The target is Cas2 from a Verrucomicrobiota bacterium, a CRISPR-associated endoribonuclease, and the chain modelled may be only one domain of the protein. Cas2 is best known as the partner of Cas1 in adding new spacers to CRISPR arrays.

Target (Cas2) sequence: MLTIVAYDIADPKRLRAVAKACEDFGVRVQYSVFECRLEADRFDDFWIELQGIIEPKEDRLVAYRVCAACARGIQTAGCMVCSEKAVAYVL

The binder is a nanobody, a single antibody domain whose three variable loops (CDR1, CDR2 and CDR3) do most of the binding. Its residues, like the target's, are numbered sequentially along the chain shown.

Starting nanobody sequence: DVQLVESGGGLVHPGGSLRLSCAASGRTSSLSVVGWFRQAPGKDREFVAAILIRIDFTYYADSVQGRFTISRDNDKNSVYLQMNSLKPEDTAVYYCAAITRPRYGEEEEDYDYWGRGTQVTVSS

Predicted starting complex, target first:
């Protein structure tokens, strides 16, 4: 199951904790956006952990579930690894 | 239903090192965060360091960043605080504390369970 997780975190320490959790469970595709390919029960545990880290009055967190057909249609452009060795696709 | 026992406190000269241990027992599978607080005489209890167990993420008070390291031992249900470059102002009773639900906790009120404390004294 593919899920897109995105966040906007106000505090630098909480931001690092959210990013660490997302790195453990997914692949970064933008500064604050991750692709997570987890079984439903593992994703649910991960989601509970994220909710515990954030401060609801200040932070935002969202998850979008993506069906397999829609996942095959994902398009990308621009620099995936910038600076020394950029590779870009136009598909 | 979680008990926390600190050990490893003592007397040390400035610049020295100590390693504190926090042994957890009881329903330890519910532990989400383990942290350390300290209280100097006449002062409020203050946050020192914590570890988010599930993601192995550590965070520290600014006053100890770079000198103290929190870690854990999965096999022994223990959390450690390695204190290097100790200063007289680090003199305090150090308390182990725990949260049993996911929470980023830096405040006393965030923590559900507390140890009895261990004395650390840094003096010439």
């Amino acid at each position: 199951m593919l899920t897109i997780v995105a966040y906007d975190i106000a505090d630098p320490k909480r931001l690092r904790a959210v990013a660490k959790a997302c790195e453990d469970f997914g692949v970064r595709v933008q500064y604050s956006v991750f692709e997570c390919r987890l079984e439903a029960d593992r994703f649910d545990d991960f989601w509970i952990e994220l909710q515990g880290i954030i401060e609801p009055k200040e932070d935002r967190l969202v998850a979008y579930r993506v069906c397999a057909a829609c996942a095959r249609g994902i398009q990308t452009a621009g620099c995936m690894v910038c600076s020394e060795k950029a590779v870009a696709y136009v598909l | 239903d979680v008990q926390l026992v600190e050990s490893g406190g003592g007397l040390v000269h400035p610049g020295g090192s100590l390693r504190l241990s926090c042994a957890a027992s009881g329903r330890t599978s519910s532990l989400s965060v383990v942290g350390w607080f300290r209280q100097a005489p006449g002062k409020d209890r203050e946050f020192v360091a914590a570890i988010l167990i599930r993601i192995d993420f550590t965070y520290y008070a600014d006053s100890v960043q770079g000198r103290f390291t929190i870690s854990r031992d999965n096999d022994k249900n223990s959390v450690y605080l390695q204190m290097n470059s100790l200063k007289p102002e680090d003199t305090a009773v150090y308390y182990c504390a725990a949260i049993t639900r996911p929470r980023y906790g830096e405040e006393e009120e965030d923590y559900d369970y507390w140890g009895r404390g261990t004395q650390v004294t840094v003096s010439s």

The site lies on helical stretches of the target. One side is rich in positive charge, with Lys13, Arg14, Arg16 and Lys20 set around the small Ala17 and Ala21. Asp24 and Phe25 follow, and Ile48, Glu49, Gly52 and Ile53 form the other side. In the starting design, CDR2 lay over much of this surface: Leu52 on Ile53, Arg54 on Glu49, Ile55 on Lys20 and Ala21, and Phe57 on Arg16, Ala17 and Lys20. The backbone of Ile55 also hydrogen-bonded to Lys20. Next to CDR2, the framework residues Tyr60 and Asp62 held Lys13, and CDR3 added Pro102, Tyr104 and Glu106.

All structures and binding effects here were computed, not measured, and any of them may turn out to be mistaken. Each step tried one mutation on the parent, the best design so far.

Step 1 put tyrosine in place of Arg103 in CDR3, a residue that only grazed the target's Gly52. The mutation is expected to reduce affinity greatly, so the parent stayed. The model did not settle on a way for the variant to bind, so its contacts are unknown. Losing the positive charge is a possible cause.

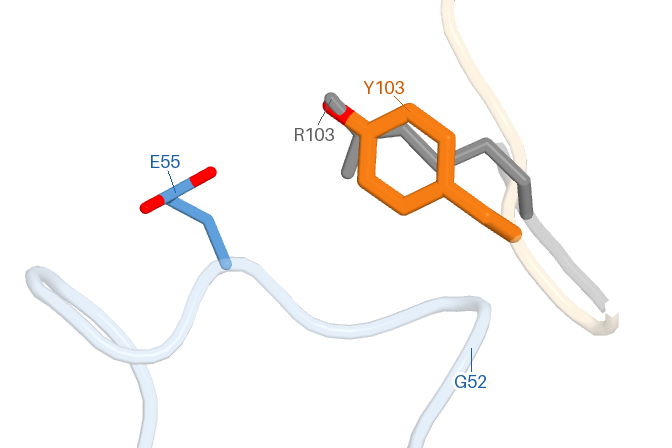
Tyrosine in place of binder Arg103, modelled onto the parent's pose near target Gly52 and Glu55, with the old side chain gray, the new one orange and the target blue. These views use one predicted model apiece and draw its polar contacts as dashes; the discussion ignores those that don't recur across predictions.

Step 2 put histidine in place of Phe57 in CDR2, where the phenylalanine ring lay against the target's Arg16, Ala17 and Lys20. A large reduction in affinity is expected, and the parent was kept. No reliable binding pose came out of the model. Histidine is more polar than phenylalanine, which probably suits this packed spot less well.

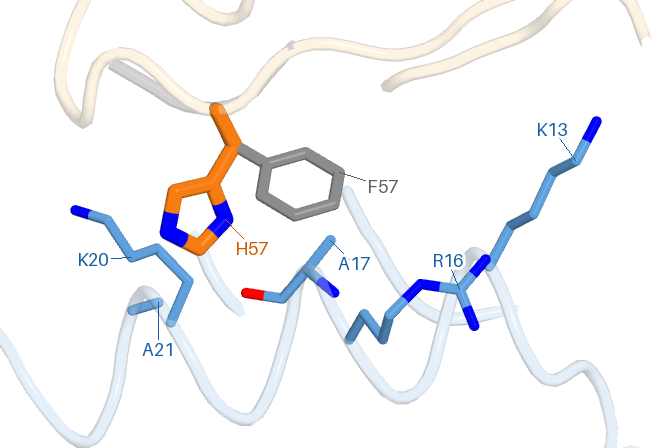
Histidine in place of binder Phe57, modelled onto the parent's pose beside target Lys13, Arg16, Ala17, Lys20 and Ala21.

Step 3 returned to Arg103 and its slight touch on Gly52, this time with phenylalanine. Affinity is expected to be much reduced, and the parent did not change. Again the placement of the variant on the target was uncertain. Like tyrosine, phenylalanine carries no charge, which fits the idea that the positive charge matters here.

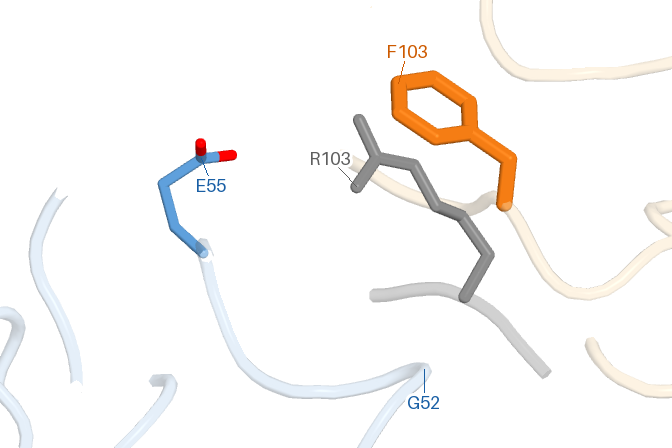
Phenylalanine in place of binder Arg103, modelled onto the parent's pose near target Gly52 and Glu55.

Step 4 put alanine in place of Tyr104 in CDR3. The tyrosine packed against the target's Lys13, Arg14 and Ile53, while its backbone hydrogen-bonded to the backbone of Gly52. The mutation is expected to reduce affinity by a wide margin, and it was dropped. The model could not place the variant with confidence. Alanine has no ring to cover those three residues, the likeliest reason for the loss.

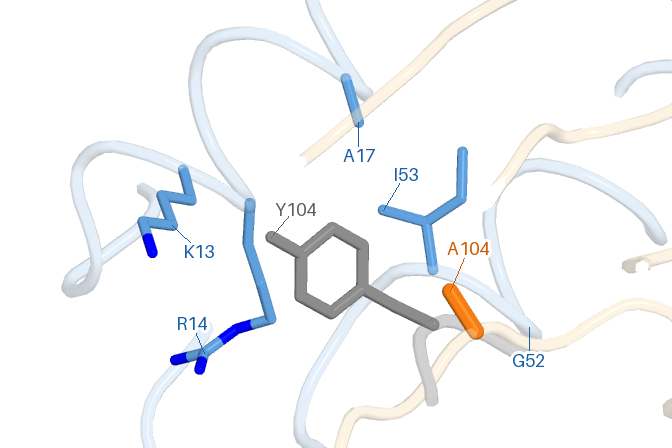
Alanine in place of binder Tyr104, modelled onto the parent's pose beside target Lys13, Arg14, Ala17, Gly52 and Ile53.

Step 5 put aspartate in place of Glu106 in CDR3, which formed a salt bridge with the target's Lys13. This too is expected to reduce affinity strongly, leaving the parent as it was. No dependable pose was found. Aspartate keeps the negative charge but is shorter, so it may reach Lys13 less well.

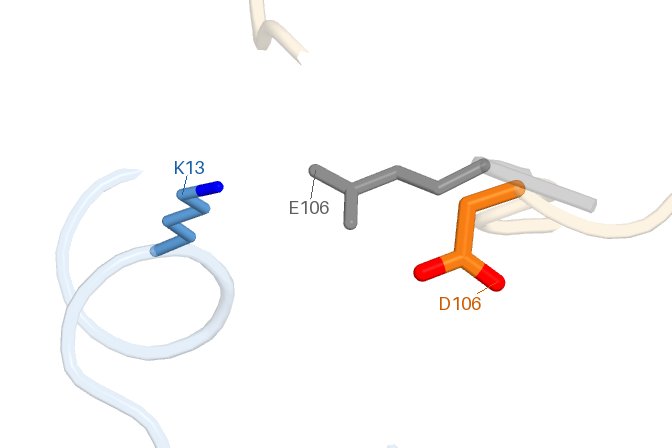
Aspartate in place of binder Glu106, with target Lys13.

Step 6 put alanine at the same position, in place of Glu106 and its salt bridge to Lys13. Affinity is expected to fall, though less steeply than with aspartate, and the parent stayed. The variant's pose was again unclear. Alanine cannot form the salt bridge, but since aspartate did worse, losing that pairing cannot be the whole explanation.

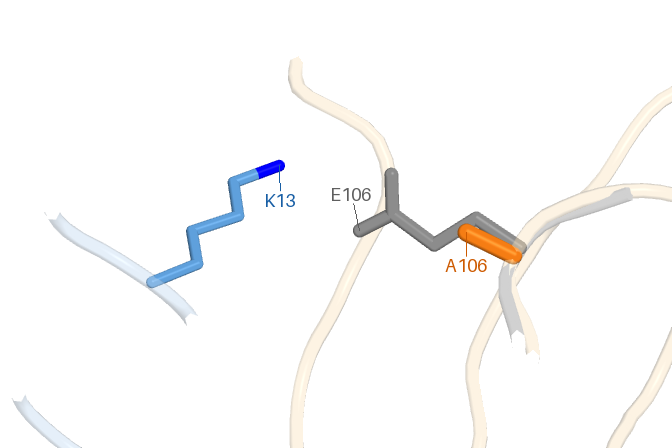
Alanine in place of binder Glu106, modelled onto the parent's pose near target Lys13.

Step 7 put threonine in place of Arg103, still lightly touching Gly52. A large reduction in affinity is expected, and the mutation was not kept. The model offered no trustworthy pose. Threonine is small and uncharged, so the result is again consistent with a need for positive charge.

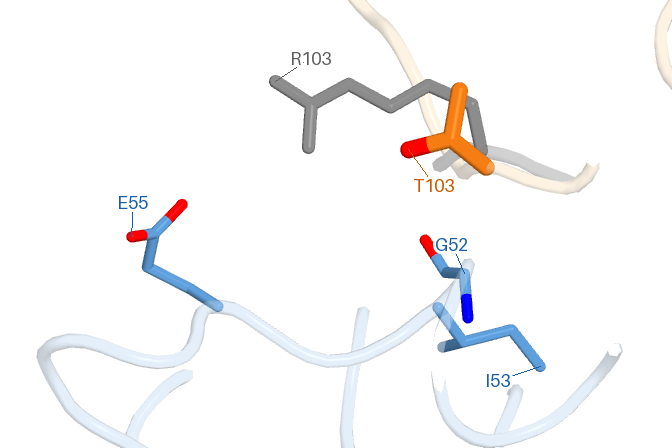
Threonine in place of binder Arg103, modelled onto the parent's pose near target Gly52, Ile53 and Glu55.

Step 8 moved to CDR1, with aspartate in place of Ser32, a residue with no lasting contact with the target. The mutation is expected to reduce affinity severely, and the parent was retained. How the variant would sit on the target remained unresolved. The contacts do not explain the result; the added negative charge may be unwelcome there.

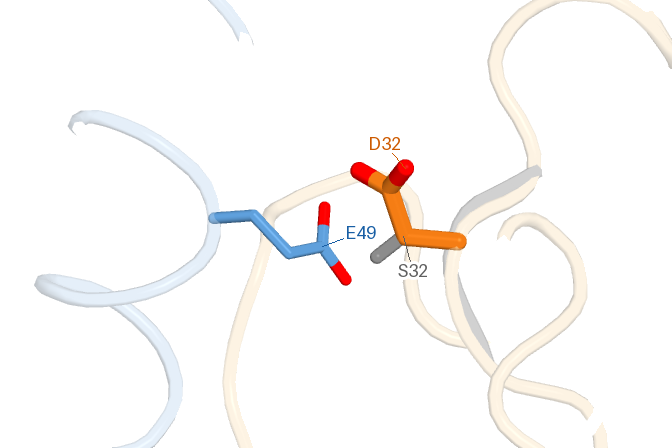
Aspartate in place of binder Ser32, modelled onto the parent's pose near target Glu49.

Step 9 put tryptophan in place of Tyr104, the residue resting on Lys13, Arg14 and Ile53 with a backbone hydrogen bond to Gly52. This mutation is expected to enhance affinity, and it became part of the parent. Trp104 kept all of those contacts and added packing on Ala17. Its larger aromatic surface probably covers more of the site.

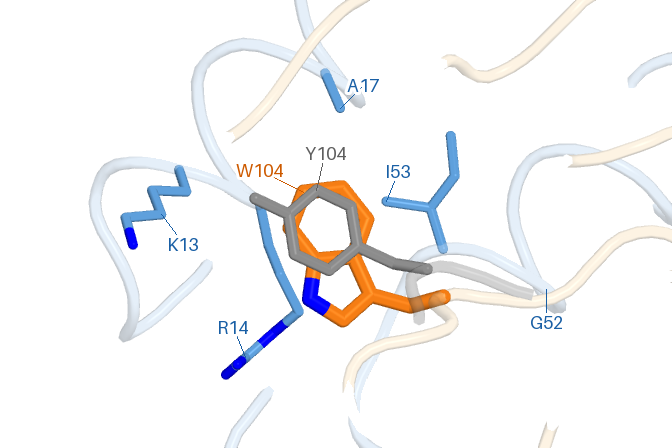
Tryptophan in place of binder Tyr104, beside target Lys13, Arg14, Ala17, Gly52 and Ile53.

Step 10 put arginine in place of Glu107 in CDR3, which had no steady contact with the target. It is expected to enhance affinity greatly, and the new design took over as the parent. Arg107 did not touch the target either, but Ile55 in CDR2 now packed on Ala17 as well. The effect must be indirect; one possibility is that breaking up a run of four glutamates eases repulsion within the loop.

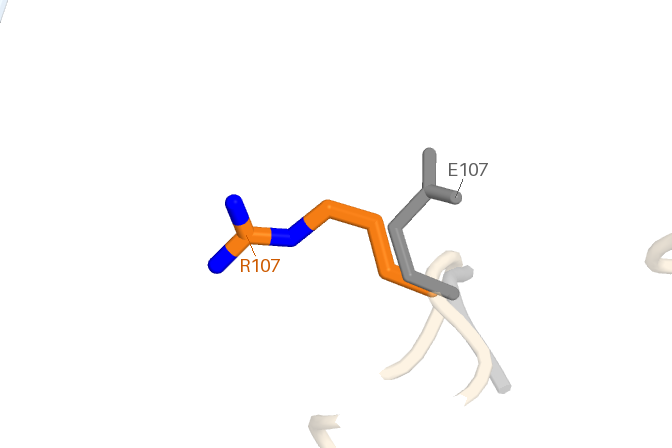
Arginine in place of binder Glu107, with no target residue close enough to be drawn.

Step 11 put proline in place of Thr100, near the start of CDR3 and without a lasting target contact. An enhanced affinity is expected, so the parent now carried Pro100 together with Trp104 and Arg107. Pro100 made no steady contact of its own. Proline is rigid and may help to hold the loop in shape, though the contacts do not show this.

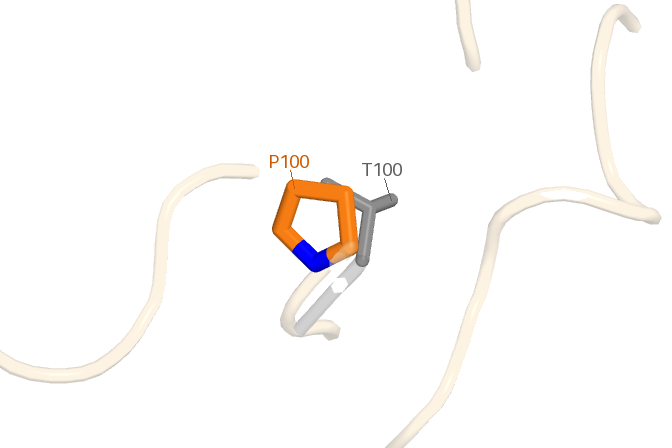
Proline in place of binder Thr100, with no target residue close enough to be drawn.

Step 12 put phenylalanine in place of Leu31 in CDR1, which did not stably touch the target. Affinity is expected to stay about the same, and the parent was left alone. Phe31 made no steady contact either, in keeping with a swap of one hydrophobic side chain for another away from the interface.

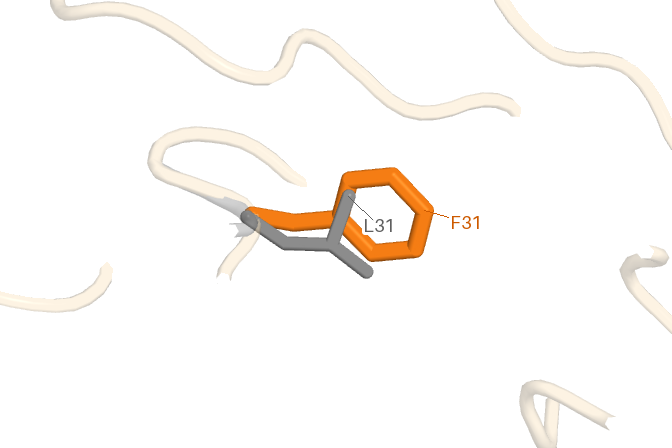
Phenylalanine in place of binder Leu31, with no target residue close enough to be drawn.

Step 13 put tyrosine in place of Asp56 in CDR2, whose backbone hydrogen-bonded to the target's Lys20. The mutation is expected to reduce affinity, and the parent stood. Tyr56 lost that bond, and nearby Arg54 lost its salt bridge with Asp24 and its packing on Asp24 and Phe25, all present in the parent. Tyrosine is much bulkier and lacks the negative charge that suits a site near Lys20; either change could have disturbed the loop.

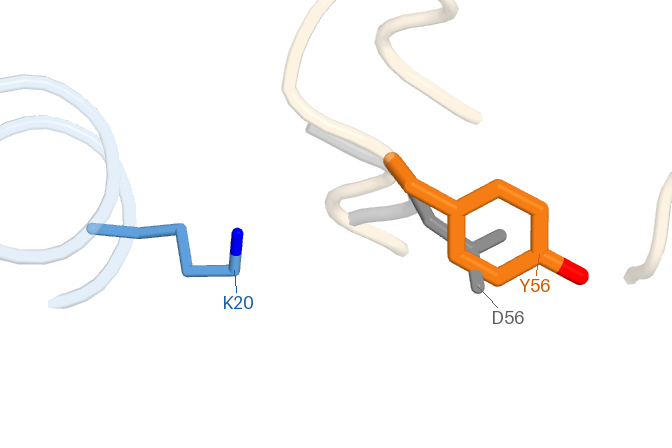
Tyrosine in place of binder Asp56, with target Lys20.

Step 14 put lysine in place of Arg103, which in the new parent still made only marginal contact with Gly52. No real change in affinity is expected, and arginine stayed. Lys103 touched Gly52 just as lightly. Both side chains are positively charged, which probably explains why they are interchangeable here.

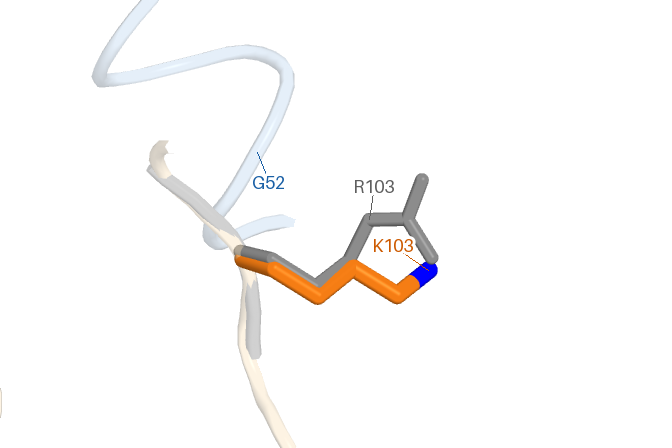
Lysine in place of binder Arg103, with target Gly52.

Step 15 put histidine in place of Pro102 in CDR3, which packed against the target's Glu49. The mutation is expected to reduce affinity heavily, and it was not carried forward. The model lost its certainty about the pose. Histidine lacks proline's rigidity, so the loop may no longer be held as well against Glu49.

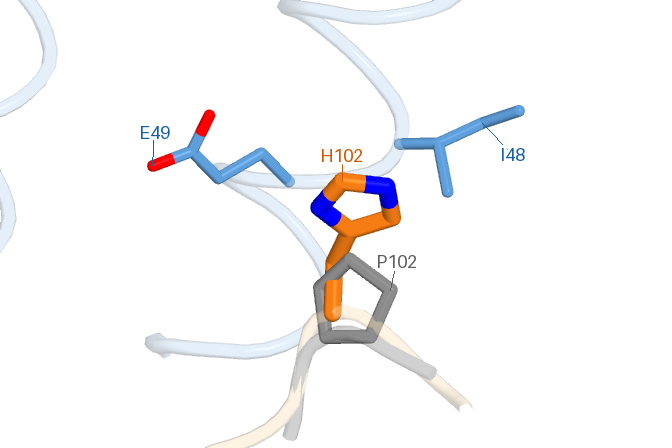
Histidine in place of binder Pro102, beside target Ile48 and Glu49.

Step 16 put histidine in place of Arg103, with its faint contact with Gly52. It is expected to reduce affinity, and the parent did not change. His103 brushed Gly52 as before and Phe57 gained packing on Lys20, but Arg54 lost its salt bridge with Asp24 and its packing on Asp24 and Phe25. Histidine is mostly uncharged at neutral pH, so a weaker positive charge is again the likely reason.

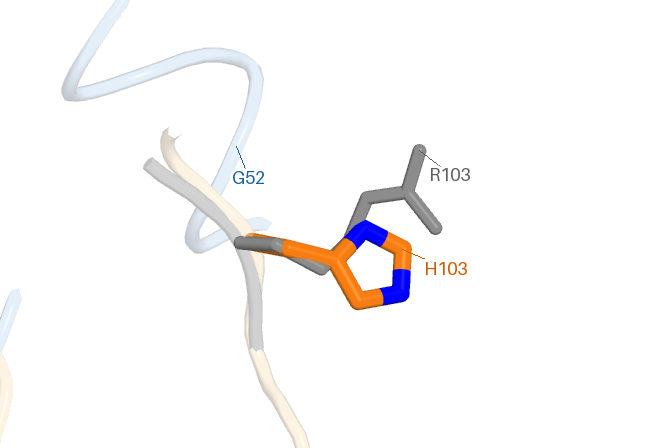
Histidine in place of binder Arg103, with target Gly52.

Step 17 put tyrosine in place of Asp110 in CDR3, a residue with no steady hold on the target. Affinity is expected to drop sharply, and the parent remained. The model gave no clear pose for the variant. Nothing in the contacts accounts for this; a large ring in place of a small charged group may upset the loop itself.

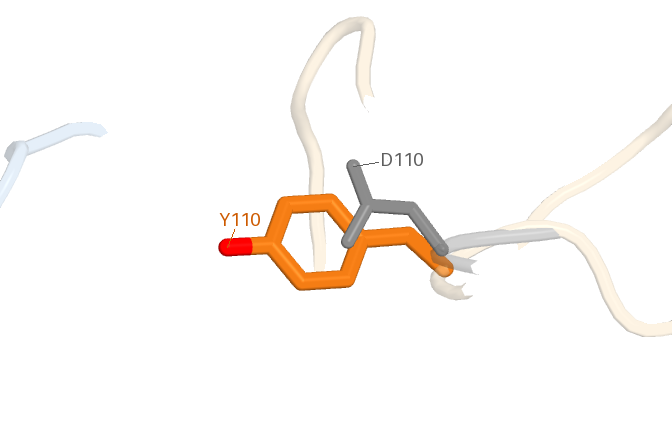
Tyrosine in place of binder Asp110, modelled onto the parent's pose, with no target residue close enough to be drawn.

The best design overall was the parent from step 11, with Trp104, Arg107 and Pro100. It is expected to bind much more strongly than the starting design, through an interface modelled with confidence.

Best nanobody sequence: DVQLVESGGGLVHPGGSLRLSCAASGRTSSLSVVGWFRQAPGKDREFVAAILIRIDFTYYADSVQGRFTISRDNDKNSVYLQMNSLKPEDTAVYYCAAIPRPRWGEREEDYDYWGRGTQVTVSS

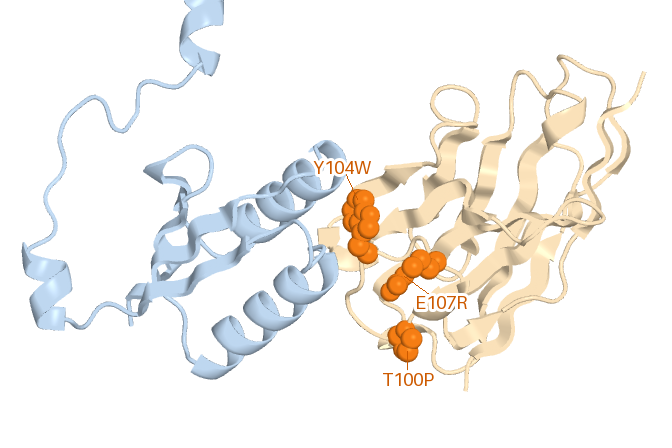
The whole complex of the best design, with the target in pale blue, the nanobody in pale orange and the side chains that differ from the start as orange spheres.

For this site, the predictions favor a broad CDR2 contact anchored by a large aromatic residue in CDR3. Position 104 wants the biggest flat ring: tryptophan was favored over tyrosine, and alanine was strongly disfavored. Position 57 wants phenylalanine rather than the more polar histidine. Around them, Leu52 and Ile55 supply hydrophobic packing on Ile53, Ala17 and Ala21, while Arg54 pairs with the acidic Asp24 and Glu49, and Asp62 with the basic Lys13. These four were never varied, so their worth is inferred from contacts alone.

Position 103 wants a positive charge: lysine matched arginine, while tyrosine, phenylalanine, threonine and histidine all fell short. Asp56 and Pro102 are best left alone, though only one replacement was tried at each. Glu106 was better than aspartate or alanine in the starting design, but its salt bridge is absent from the best design's interface, so its role there is uncertain.

Residues away from the target matter too. Arginine at 107 and proline at 100 were each favored without touching it, whereas aspartate at 32 and tyrosine at 110 were strongly disfavored. The things to avoid are shrinking the ring at 104, removing the charge at 103, and assuming that a loop position is free to change because it makes no contact.